The target is an excisionase-family DNA binding domain-containing protein from Selenomonas ruminantium.

Target sequence: MKVEKNILTVAEAACILSCSPHVIYRLIHSNALGAFKDAEGRPWRIPESCIKDYVASRMSNATSLK

Starting antibody Fv, numbered sequentially along each chain: VH: EVQLQQSGGELAKPGASVKMSCKSSGYTFTEDIMHWAKQAAGAGLEWIGYIIPDIDYDAYNAAFKGKATLAADKSSSTAYMAAAALTSEDSAVYYCAREEGDSEYYWGQGTTLTVSS VL: DVLMTQAPLTLPVSLGDQASISCRSSQALDSRFIGGDLEWYLQKPGQSPALLIYKVSNRASGVPDRFSGSGSGTDFTLKISRVEAEDLGVYYCFQSGSDVLTFGGGTKLEIK

Predicted complex (target, then binder):
Amino acid sequence: MKVEKNILTVAEAACILSCSPHVIYRLIHSNALGAFKDAEGRPWRIPESCIKDYVASRMSNATSLK
Amino acid sequence: EVQLQQSGGELAKPGASVKMSCKSSGYTFTEDIMHWAKQAAGAGLEWIGYIIPDIDYDAYNAAFKGKATLAADKSSSTAYMAAAALTSEDSAVYYCAREEGDSEYYWGQGTTLTVSS
Amino acid sequence: DVLMTQAPLTLPVSLGDQASISCRSSQALDSRFIGGDLEWYLQKPGQSPALLIYKVSNRASGVPDRFSGSGSGTDFTLKISRVEAEDLGVYYCFQSGSDVLTFGGGTKLEIK
């Protein structure tokens, strides 16, 4: 069983991906970036593994576009 | 149903400041993004900026940096736009628009600002 | 900033005609990436803007299927297959793919 060690805020995810928080919300709502809330009205929490999955998907798409 | 109620029209003198409001009702705020747009008489829409109250983040069109300031009060579900050093070029209808979820937008009715010369 | 250029500025039509409105961005909008969203709005006289199309080609709730959007990269098109009287007004494209969001200049759809 894998234990997720780093769970990020929207601001931290935006920093890592070099984009605005608006982009992070769009990623989450389009299901391109995995995230969860503990309850309605609580902040989004983004597992680091979901960041890695997103980056991997963009790298694969960029290669296949060539 | 989400509704946006904008504050009443404003009449201002050149050099003054104004602060207008946009109150959201109906559903709970979640990851709301509040946009603001300007439309001068006979002109097109011009995006001013947005605020994300949940994380206290705002962003602006370059043309409005230094002119407009966005703020929000989550406890009252109200967003604000302030403008300073008013000129007649600031006369316009100002809209707020709430972005919720994936491309769901709710527009306010607009607030008319008239800056008399 | 991403500049959005619409054509034509004014589009006179007869009721029942097909209408086609173009929008061009100064930078590519890639809708396969979260930063590349393109939207279309209609503003009827005396009203607030209303969303018609999001993510290039998806109709918003309640929008008739005579409206269709298409395009990629820098070139986008809104088509109305049979113009009706309630379709008259000003159409705006809008890009939401960056930190700075921008409207096109607008296209007024009016009766010949």
């Amino acid at each position: 069983m894998k234990v997720e060690k780093n769970i990020l805020t929207v601001a931290e995810a935006a920093c890592i991906l070099s984009c605005s928080p608006h982009v992070i919300y769009r990623l989450i709502h389009s299901n391109a970036l995995g995230a969860f809330k503990d309850a309605e009205g609580r902040p989004w929490r983004i597992p680091e593994s979901c960041i890695k999955d997103y980056v991997a998907s963009r790298m694969s798409n960029a290669t296949s576009l060539k | 149903e989400v509704q946006l109620q904008q504050s009443g029209g404003e009449l201002a003198k050149p050099g003054a400041s104004v602060k207008m409001s946009c109150k959201s009702s109906g559903y709970t705020f979640t990851e709301d993004i509040m946009h603001w747009a300007k439309q001068a008489a006979g002109a097109g829409l011009e995006w001013i900026g947005y605020i994300i109250p949940d994380i206290d983040y705002d962003a602006y069109n370059a043309a409005f940096k230094g002119k407009a300031t966005l703020a929000a009060d989550k406890s009252s579900s109200t967003a604000y736009m302030a403008a300073a050093a008013l000129t007649s070029e600031d006369s316009a209808v100002y809209y707020c628009a709430r972005e919720e979820g994936d491309s769901e937008y709710y527009w306010g009715q607009g607030t008319t600002l008239t800056v008399s010369s | 900033d991403v500049l959005m250029t619409q054509a034509p500025l004014t589009l006179p039509v007869s009721l029942g005609d097909q209408a086609s409105i173009s929008c061009r961005s100064s930078q590519a909008l890639d809708s396969r990436f979260i930063g590349g969203d393109l939207e279309w709005y209609l503003q009827k006289p005396g009203q607030s803007p209303a969303l018609l199309i999001y993510k290039v080609s998806n109709r918003a709730s309640g929008v008739p299927d005579r409206f269709s959007g298409s395009g990629s990269g820098t070139d986008f098109t809104l088509k109305i297959s049979r113009v009706e009287a309630e379709d008259l007004g000003v159409y705006y494209c809008f890009q939401s793919g960056s930190d700075v969001l921008t409207f096109g200049g607008g296209t007024k759809l009016e009766i010949k």

All structures and binding effects described here are predicted by computation, and none is measured at the bench.

## Trial 1: VH Y57L/G101L with VL R32K

In the starting design, which serves as the first template, VH Tyr57 rests against target Pro21, VH Gly101 grazes target His29, and VL Arg32 lies against target Leu65. The three swaps together rank worse. The variant has no reliable pose, so the loss cannot be traced to a particular contact.

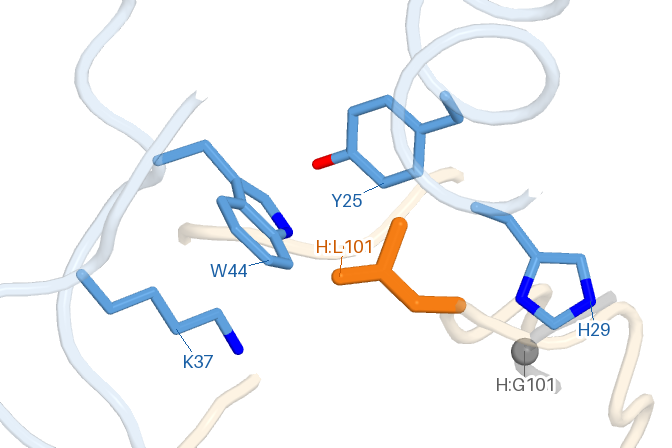
VH G101L is shown with target Tyr25, His29, Lys37 and Trp44, with the old side chain in gray, the new one in orange and target residues in blue. The close-ups each come from a single predicted structure, whose polar contacts are dashed; some don't hold up in repeat predictions, and the text doesn't count them.

## Trial 2: VH E31D/Y50G/D102S with VL S96F

VH Glu31 forms a salt bridge with target Lys37 and leans on target Trp44. VH Tyr50 contacts target His22, VH Asp102 brushes target His29 and Ser30, and VL Ser96 hydrogen-bonds to target Arg26. The set is predicted to be harmful. Its placement is uncertain, though removing a ring beside His22 and adding one beside Arg26 are both plausible costs.

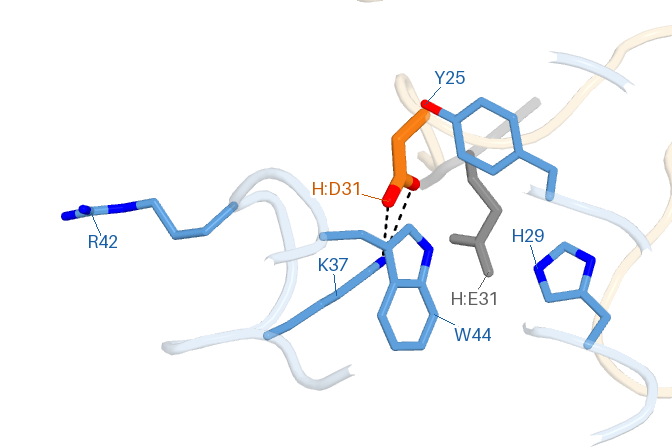
VH E31D is shown with target Tyr25, His29, Lys37, Arg42 and Trp44.

## Trial 3: VL F33L

VL Phe33 lies against target Arg58. Changing it to leucine is predicted to be harmless, and the template stays. Leu33 only skims target Leu27 and Arg58, while VH Ser103 gains a hydrogen bond to target Arg26. An aromatic ring seems dispensable here.

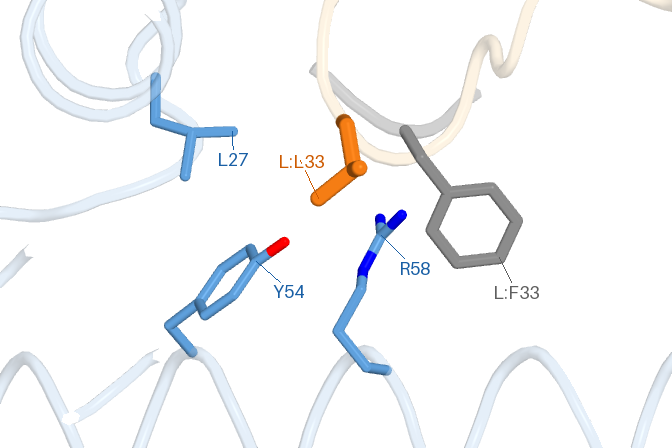
VL F33L is shown with target Leu27, Tyr54 and Arg58.

## Trial 4: VL E39G/D99R/L101G

VL Glu39 makes a salt bridge with target Arg26, VL Asp99 hydrogen-bonds to the side chain and backbone of target Ser20, and VL Leu101 sits against target His22. This variant underperforms in silico. No trustworthy pose emerges, but trading two acids for a glycine and an arginine probably suits this basic surface poorly.

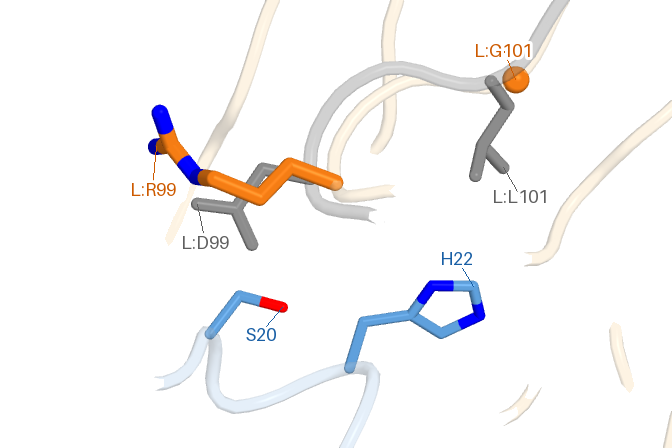
VL D99R/L101G is shown with target Ser20 and His22.

## Trial 5: VH T30Y/Y57I with VL R32Y/D99T

VH Thr30 lightly touches target Glu40. VH Tyr57, VL Arg32 and VL Asp99 meet target Pro21, Leu65 and Ser20, respectively. With all four replaced, the design ranks worse. The new contacts cannot be read reliably. Tyr57, Arg32 and Asp99 have each now been changed in two losing combinations, which is suggestive but isolates none of them.

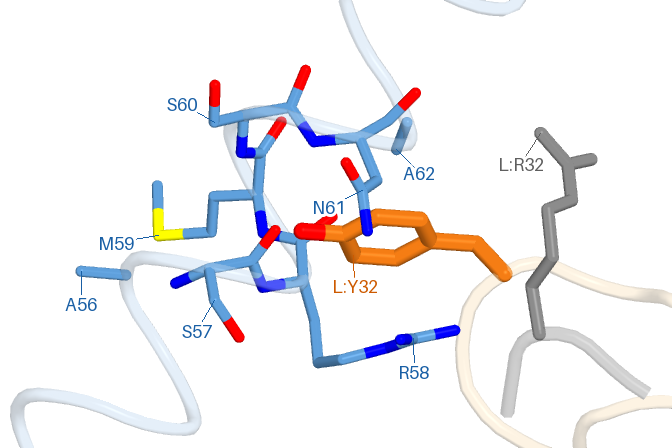
VL R32Y, laid onto the earlier design's pose, is shown with target residues Ala56 through Ala62.

## Trial 6: VH G101S

VH Gly101, in CDR-H3, makes only glancing contact with target His29. Serine leaves the ranking about where it was, and the swap is not kept. The pose is too uncertain to interpret, but the position appears to accept a small side chain.

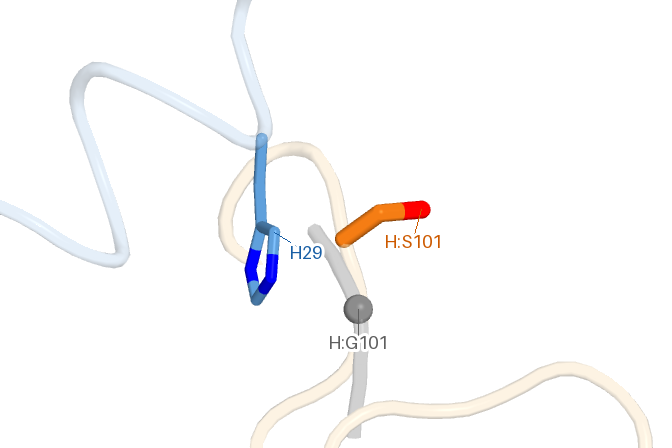
VH G101S is shown with target His29.

## Trial 7: VH D102S

VH Asp102 sits at the fringe of target His29 and Ser30. The swap is predicted to be neutral, so the template is unchanged. Ser102 still brushes His29, VH Ser103 picks up a hydrogen bond to target Arg26, and VL Ile34 reaches target Tyr54. The aspartate's charge seems to contribute little in this template.

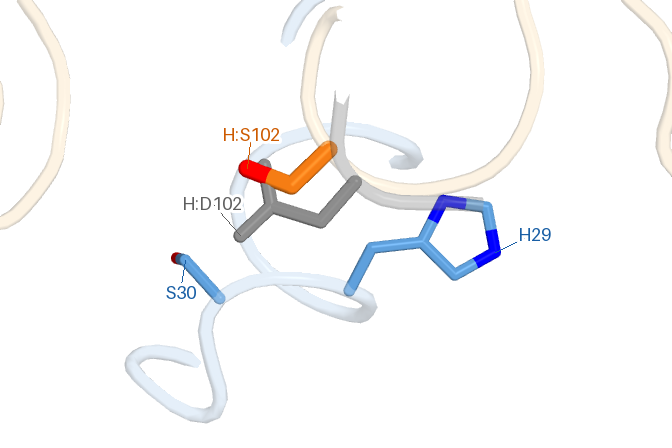
VH D102S is shown with target His29 and Ser30.

## Trial 8: VH I33Y with VL K55T/D99I

VH Ile33 nestles against target His22 and Tyr25, VL Lys55 just reaches target Ser30, and VL Asp99 hydrogen-bonds to target Ser20. In silico, the combination underperforms. Without a dependable pose the cause stays open: tyrosine may crowd the two target rings, and an isoleucine side chain cannot supply Asp99's hydrogen bonds.

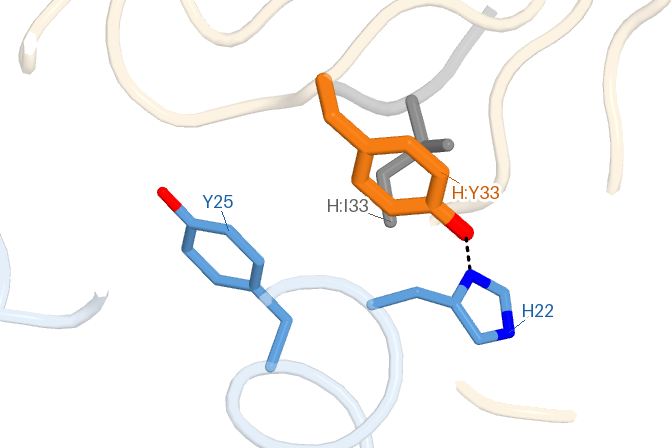
VH I33Y is shown with target His22 and Tyr25.

## Trial 9: VH T30I/Y50W/I55V with VL S96V

VH Thr30 grazes target Glu40, VH Tyr50 and Ile55 rest on target His22 and Pro21, respectively, and VL Ser96 hydrogen-bonds to target Arg26. The four swaps are predicted to be harmless as a group and are not carried forward. The pose is unresolved. Keeping a ring at VH 50, an aliphatic residue at VH 55 and a fairly small one at VL 96 may explain the tolerance.

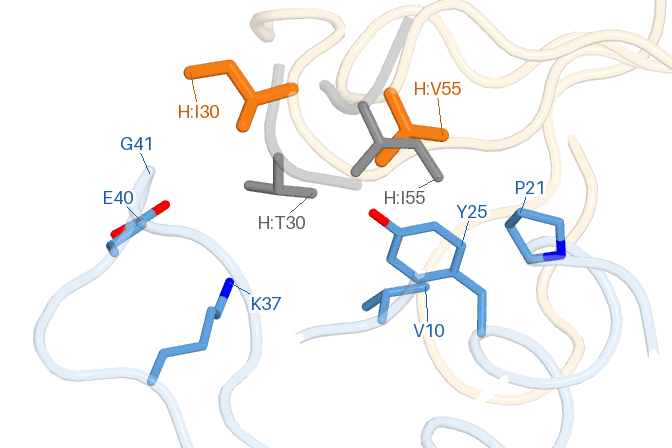
VH T30I/I55V is shown with target Val10, Pro21, Tyr25, Lys37, Glu40 and Gly41.

## Trial 10: VH D54E with VL G35D/G97E

VH Asp54 has faint contact with target Tyr25, and neither VL Gly35 nor VL Gly97 touches the target steadily. The modelled interface improves, and this variant becomes the template.

VH Glu54 reaches target Pro43, VL Asp35 forms a salt bridge with target Arg58, and VL Glu97 skims target Val23. Nearby, VL Ser31 gains a backbone hydrogen bond to Arg58 and VL Phe33 meets target Cys19. Longer reach and added negative charge probably suit a target built to bind DNA, although the swaps share the credit.

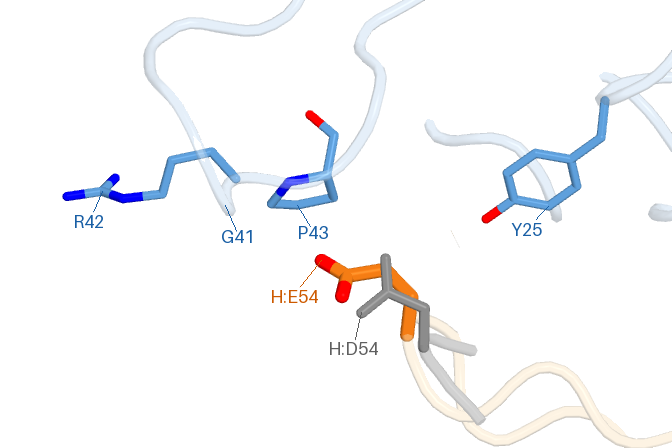
VH D54E is shown with target Tyr25, Gly41, Arg42 and Pro43.

## Trial 11: VH E31D with VL F33L/S96A/E97T

VH Glu31 now lies against target Tyr25 and Trp44, hydrogen-bonds to His29 and Trp44, and pairs with Lys37. VL Phe33 covers target Leu17, Cys19, Val23 and Tyr54, with a backbone hydrogen bond to Tyr54. VL Ser96 bonds to target Arg26, and VL Glu97 grazes target Val23. The variant outperforms the template in silico, and all four swaps are kept.

VH Asp31 retains most of the glutamate's contacts, and VH Glu54 gains a salt bridge to target Lys37. VL Leu33 gives up the ring's packing but makes backbone hydrogen bonds to target Tyr54 and Arg58. VL Ala96 loses the bond to Arg26, VL Ile34 also leaves that residue, and VL Thr97 still just touches Val23. Smaller side chains may let the loops settle better, but F33L alone was neutral earlier and no single swap can be credited.

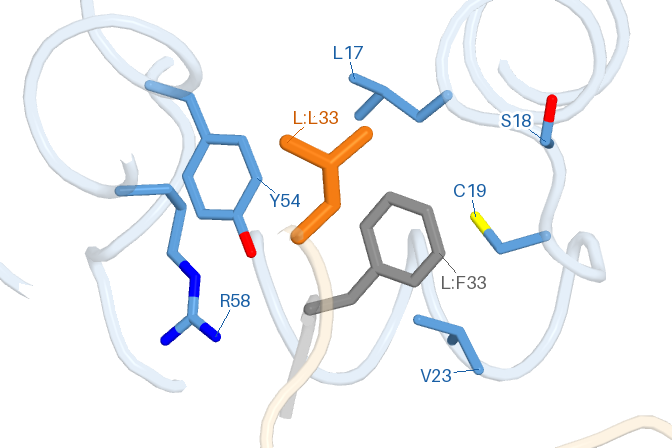
VL F33L is shown with target Leu17, Ser18, Cys19, Val23, Tyr54 and Arg58.

## Trial 12: VH Y105I

VH Tyr105 hydrogen-bonds to target Arg26. Isoleucine here is predicted to be helpful and enters the template. Ile105 hardly reaches Arg26, but VH Glu99 and Asp102 now pack against that arginine, while VH Asp31 loses its salt bridge to target Lys37. Removing the ring may let the CDR-H3 acids close around Arg26, which could outweigh the lost bonds.

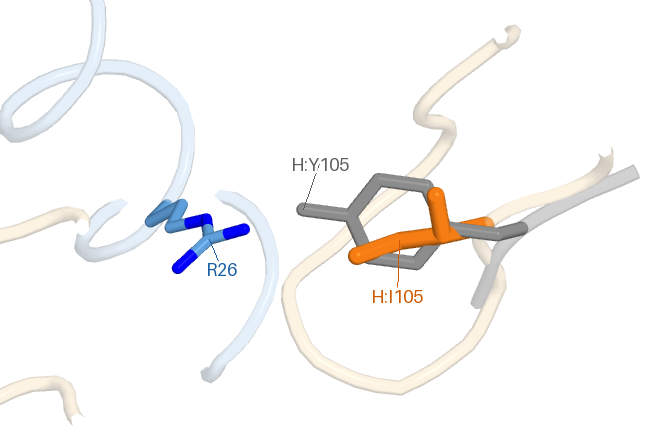
VH Y105I is shown with target Arg26.

## Trial 13: VH Y50F with VL D35F/E39S

VH Tyr50 rests on target His22, while VL Asp35 and Glu39 form salt bridges with target Arg58 and Arg26, respectively. The modelled interface deteriorates. VH Phe50 keeps its contact with His22, but neither VL Phe35 nor VL Ser39 engages the target steadily, and VH Glu54 loses its pairing with target Lys37. The missing salt bridges are the likeliest cause.

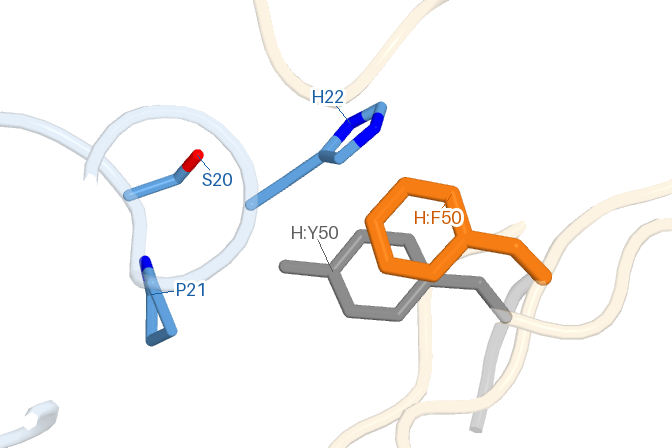
VH Y50F is shown with target Ser20, Pro21 and His22.

## Trial 14: VL A96I

VL Ala96 sits in light contact with target His22, Val23 and Arg26. With isoleucine in its place, the design ranks far worse. Ile96 adds no real packing, and farther away VH Asp31 loses target Tyr25 and His29 while VL Ser31 loses its backbone bond to target Arg58. The larger side chain may shift the whole fit. Valine was tolerated within an earlier combination, so size seems a likelier problem than branching.

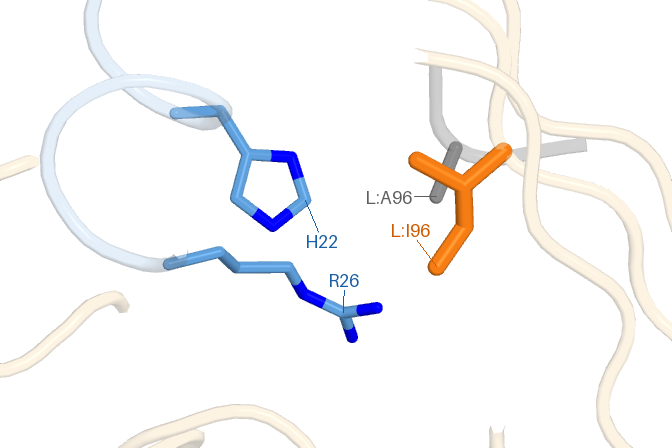
VL A96I is shown with target His22 and Arg26.

## Trial 15: VL E39Q

VL Glu39 pairs with target Arg26, and glutamine keeps nearly the same shape without the charge. The swap is predicted to be strongly harmful. Gln39 makes no stable target contact. VH Asp31 also loses its hydrogen bonds to target His29 and Trp44 and, though it regains Lys37, ends up near the like charge of target Glu40. The negative charge at VL 39 appears to anchor the interface, consistent with the losing combinations that carried glycine or serine there.

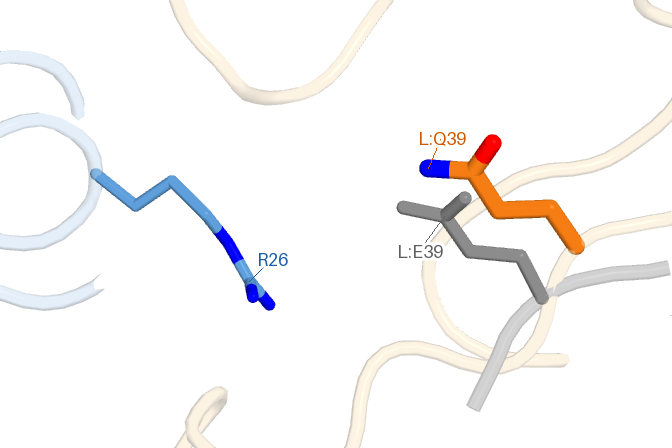
VL E39Q is shown with target Arg26.

## Trial 16: VH D31V/G101W/I105D

VH Asp31 lies against target Tyr25, His29 and Trp44, hydrogen-bonding to the last two. VH Gly101 skims target His29, and VH Ile105 skims target Arg26. This combination underperforms in silico. Trp101 spreads across Tyr25, Arg26 and His29, but Val31 and Asp105 have no steady target contact. VH Glu99 and Asp102 stop packing against Arg26, and VH Glu54 loses target Lys37. The new ring apparently fails to compensate for these losses.

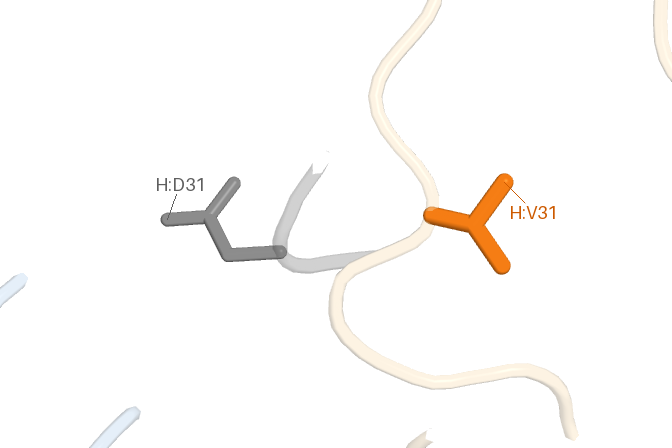
VH D31V is shown with the old binder laid onto the new pose, with no target residue close enough to be drawn.

## Trial 17: VH D102E

VH Asp102 lies against target Arg26. Lengthening it to glutamate ranks better, and the swap is kept. Glu102 packs against the same arginine, so the contacts do not explain the gain. The extra methylene may simply allow a more comfortable fit.

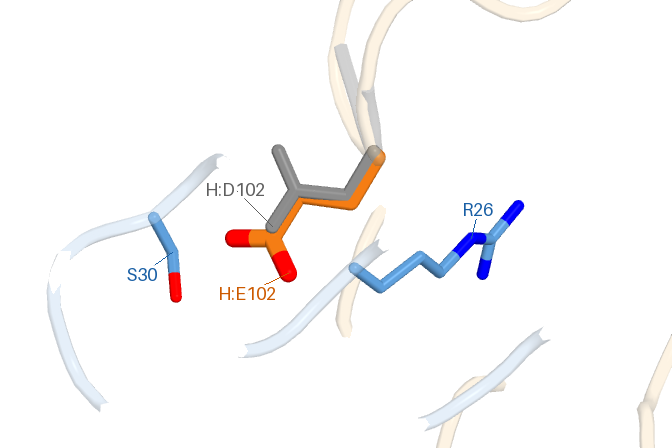
VH D102E is shown with target Arg26 and Ser30.

## The best design

The trial 17 variant is the overall best, carrying VH E31D/D54E/D102E/Y105I and VL F33L/G35D/S96A/G97T. It ranks far better than the start, and its predicted interface is moderately confident.

Final sequence: VH: EVQLQQSGGELAKPGASVKMSCKSSGYTFTDDIMHWAKQAAGAGLEWIGYIIPEIDYDAYNAAFKGKATLAADKSSSTAYMAAAALTSEDSAVYYCAREEGESEIYWGQGTTLTVSS VL: DVLMTQAPLTLPVSLGDQASISCRSSQALDSRLIDGDLEWYLQKPGQSPALLIYKVSNRASGVPDRFSGSGSGTDFTLKISRVEAEDLGVYYCFQATSDVLTFGGGTKLEIK

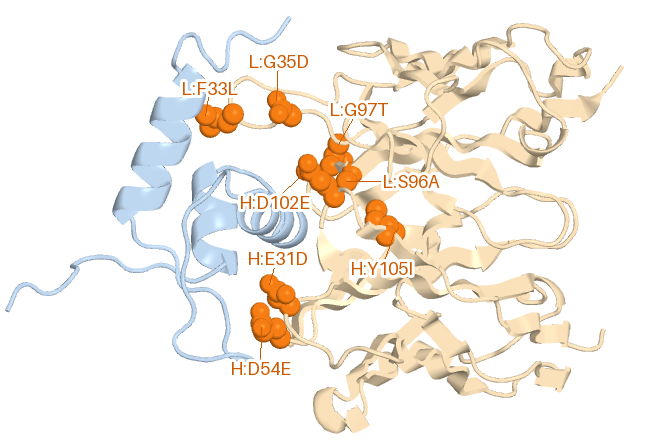
The whole final complex is shown with the target in pale blue, the binder in pale orange and the side chains that differ from the start as orange spheres.

## What this target wants

The predictions favor acids facing the target's basic residues. Target Arg26 is central, forming salt bridges with VL Asp37, VL Glu39 and VH Glu99, with VH Glu102 alongside. Glu39 has the most direct evidence. Farther out, VL Asp35 pairs with target Arg58, VH Glu54 with target Lys37 and VL Asp30 with target Lys66.

Nonpolar and aromatic side chains complete the modelled fit. VH Ile33, Tyr50, Ile52 and Tyr57 cover target Pro21, His22 and Tyr25, VH Ile55 meets target Val10 and Pro43, and VL Ile34 meets target Cys19 and Val23. Hydrogen bonds run from VH Asp31 to target His29 and Trp44, and from the backbone of VL 31–33 to target Tyr54 and Arg58.

Near Arg26, the predictions favor a small residue at VL 96 and isoleucine over tyrosine at VH 105. They argue most clearly against neutralizing VL Glu39 or putting a residue as large as isoleucine at VL 96. Bulk at VH 101 and replacing VH Tyr57, VL Asp35 or VL Asp99 also look unfavorable, though that evidence comes only from combined swaps.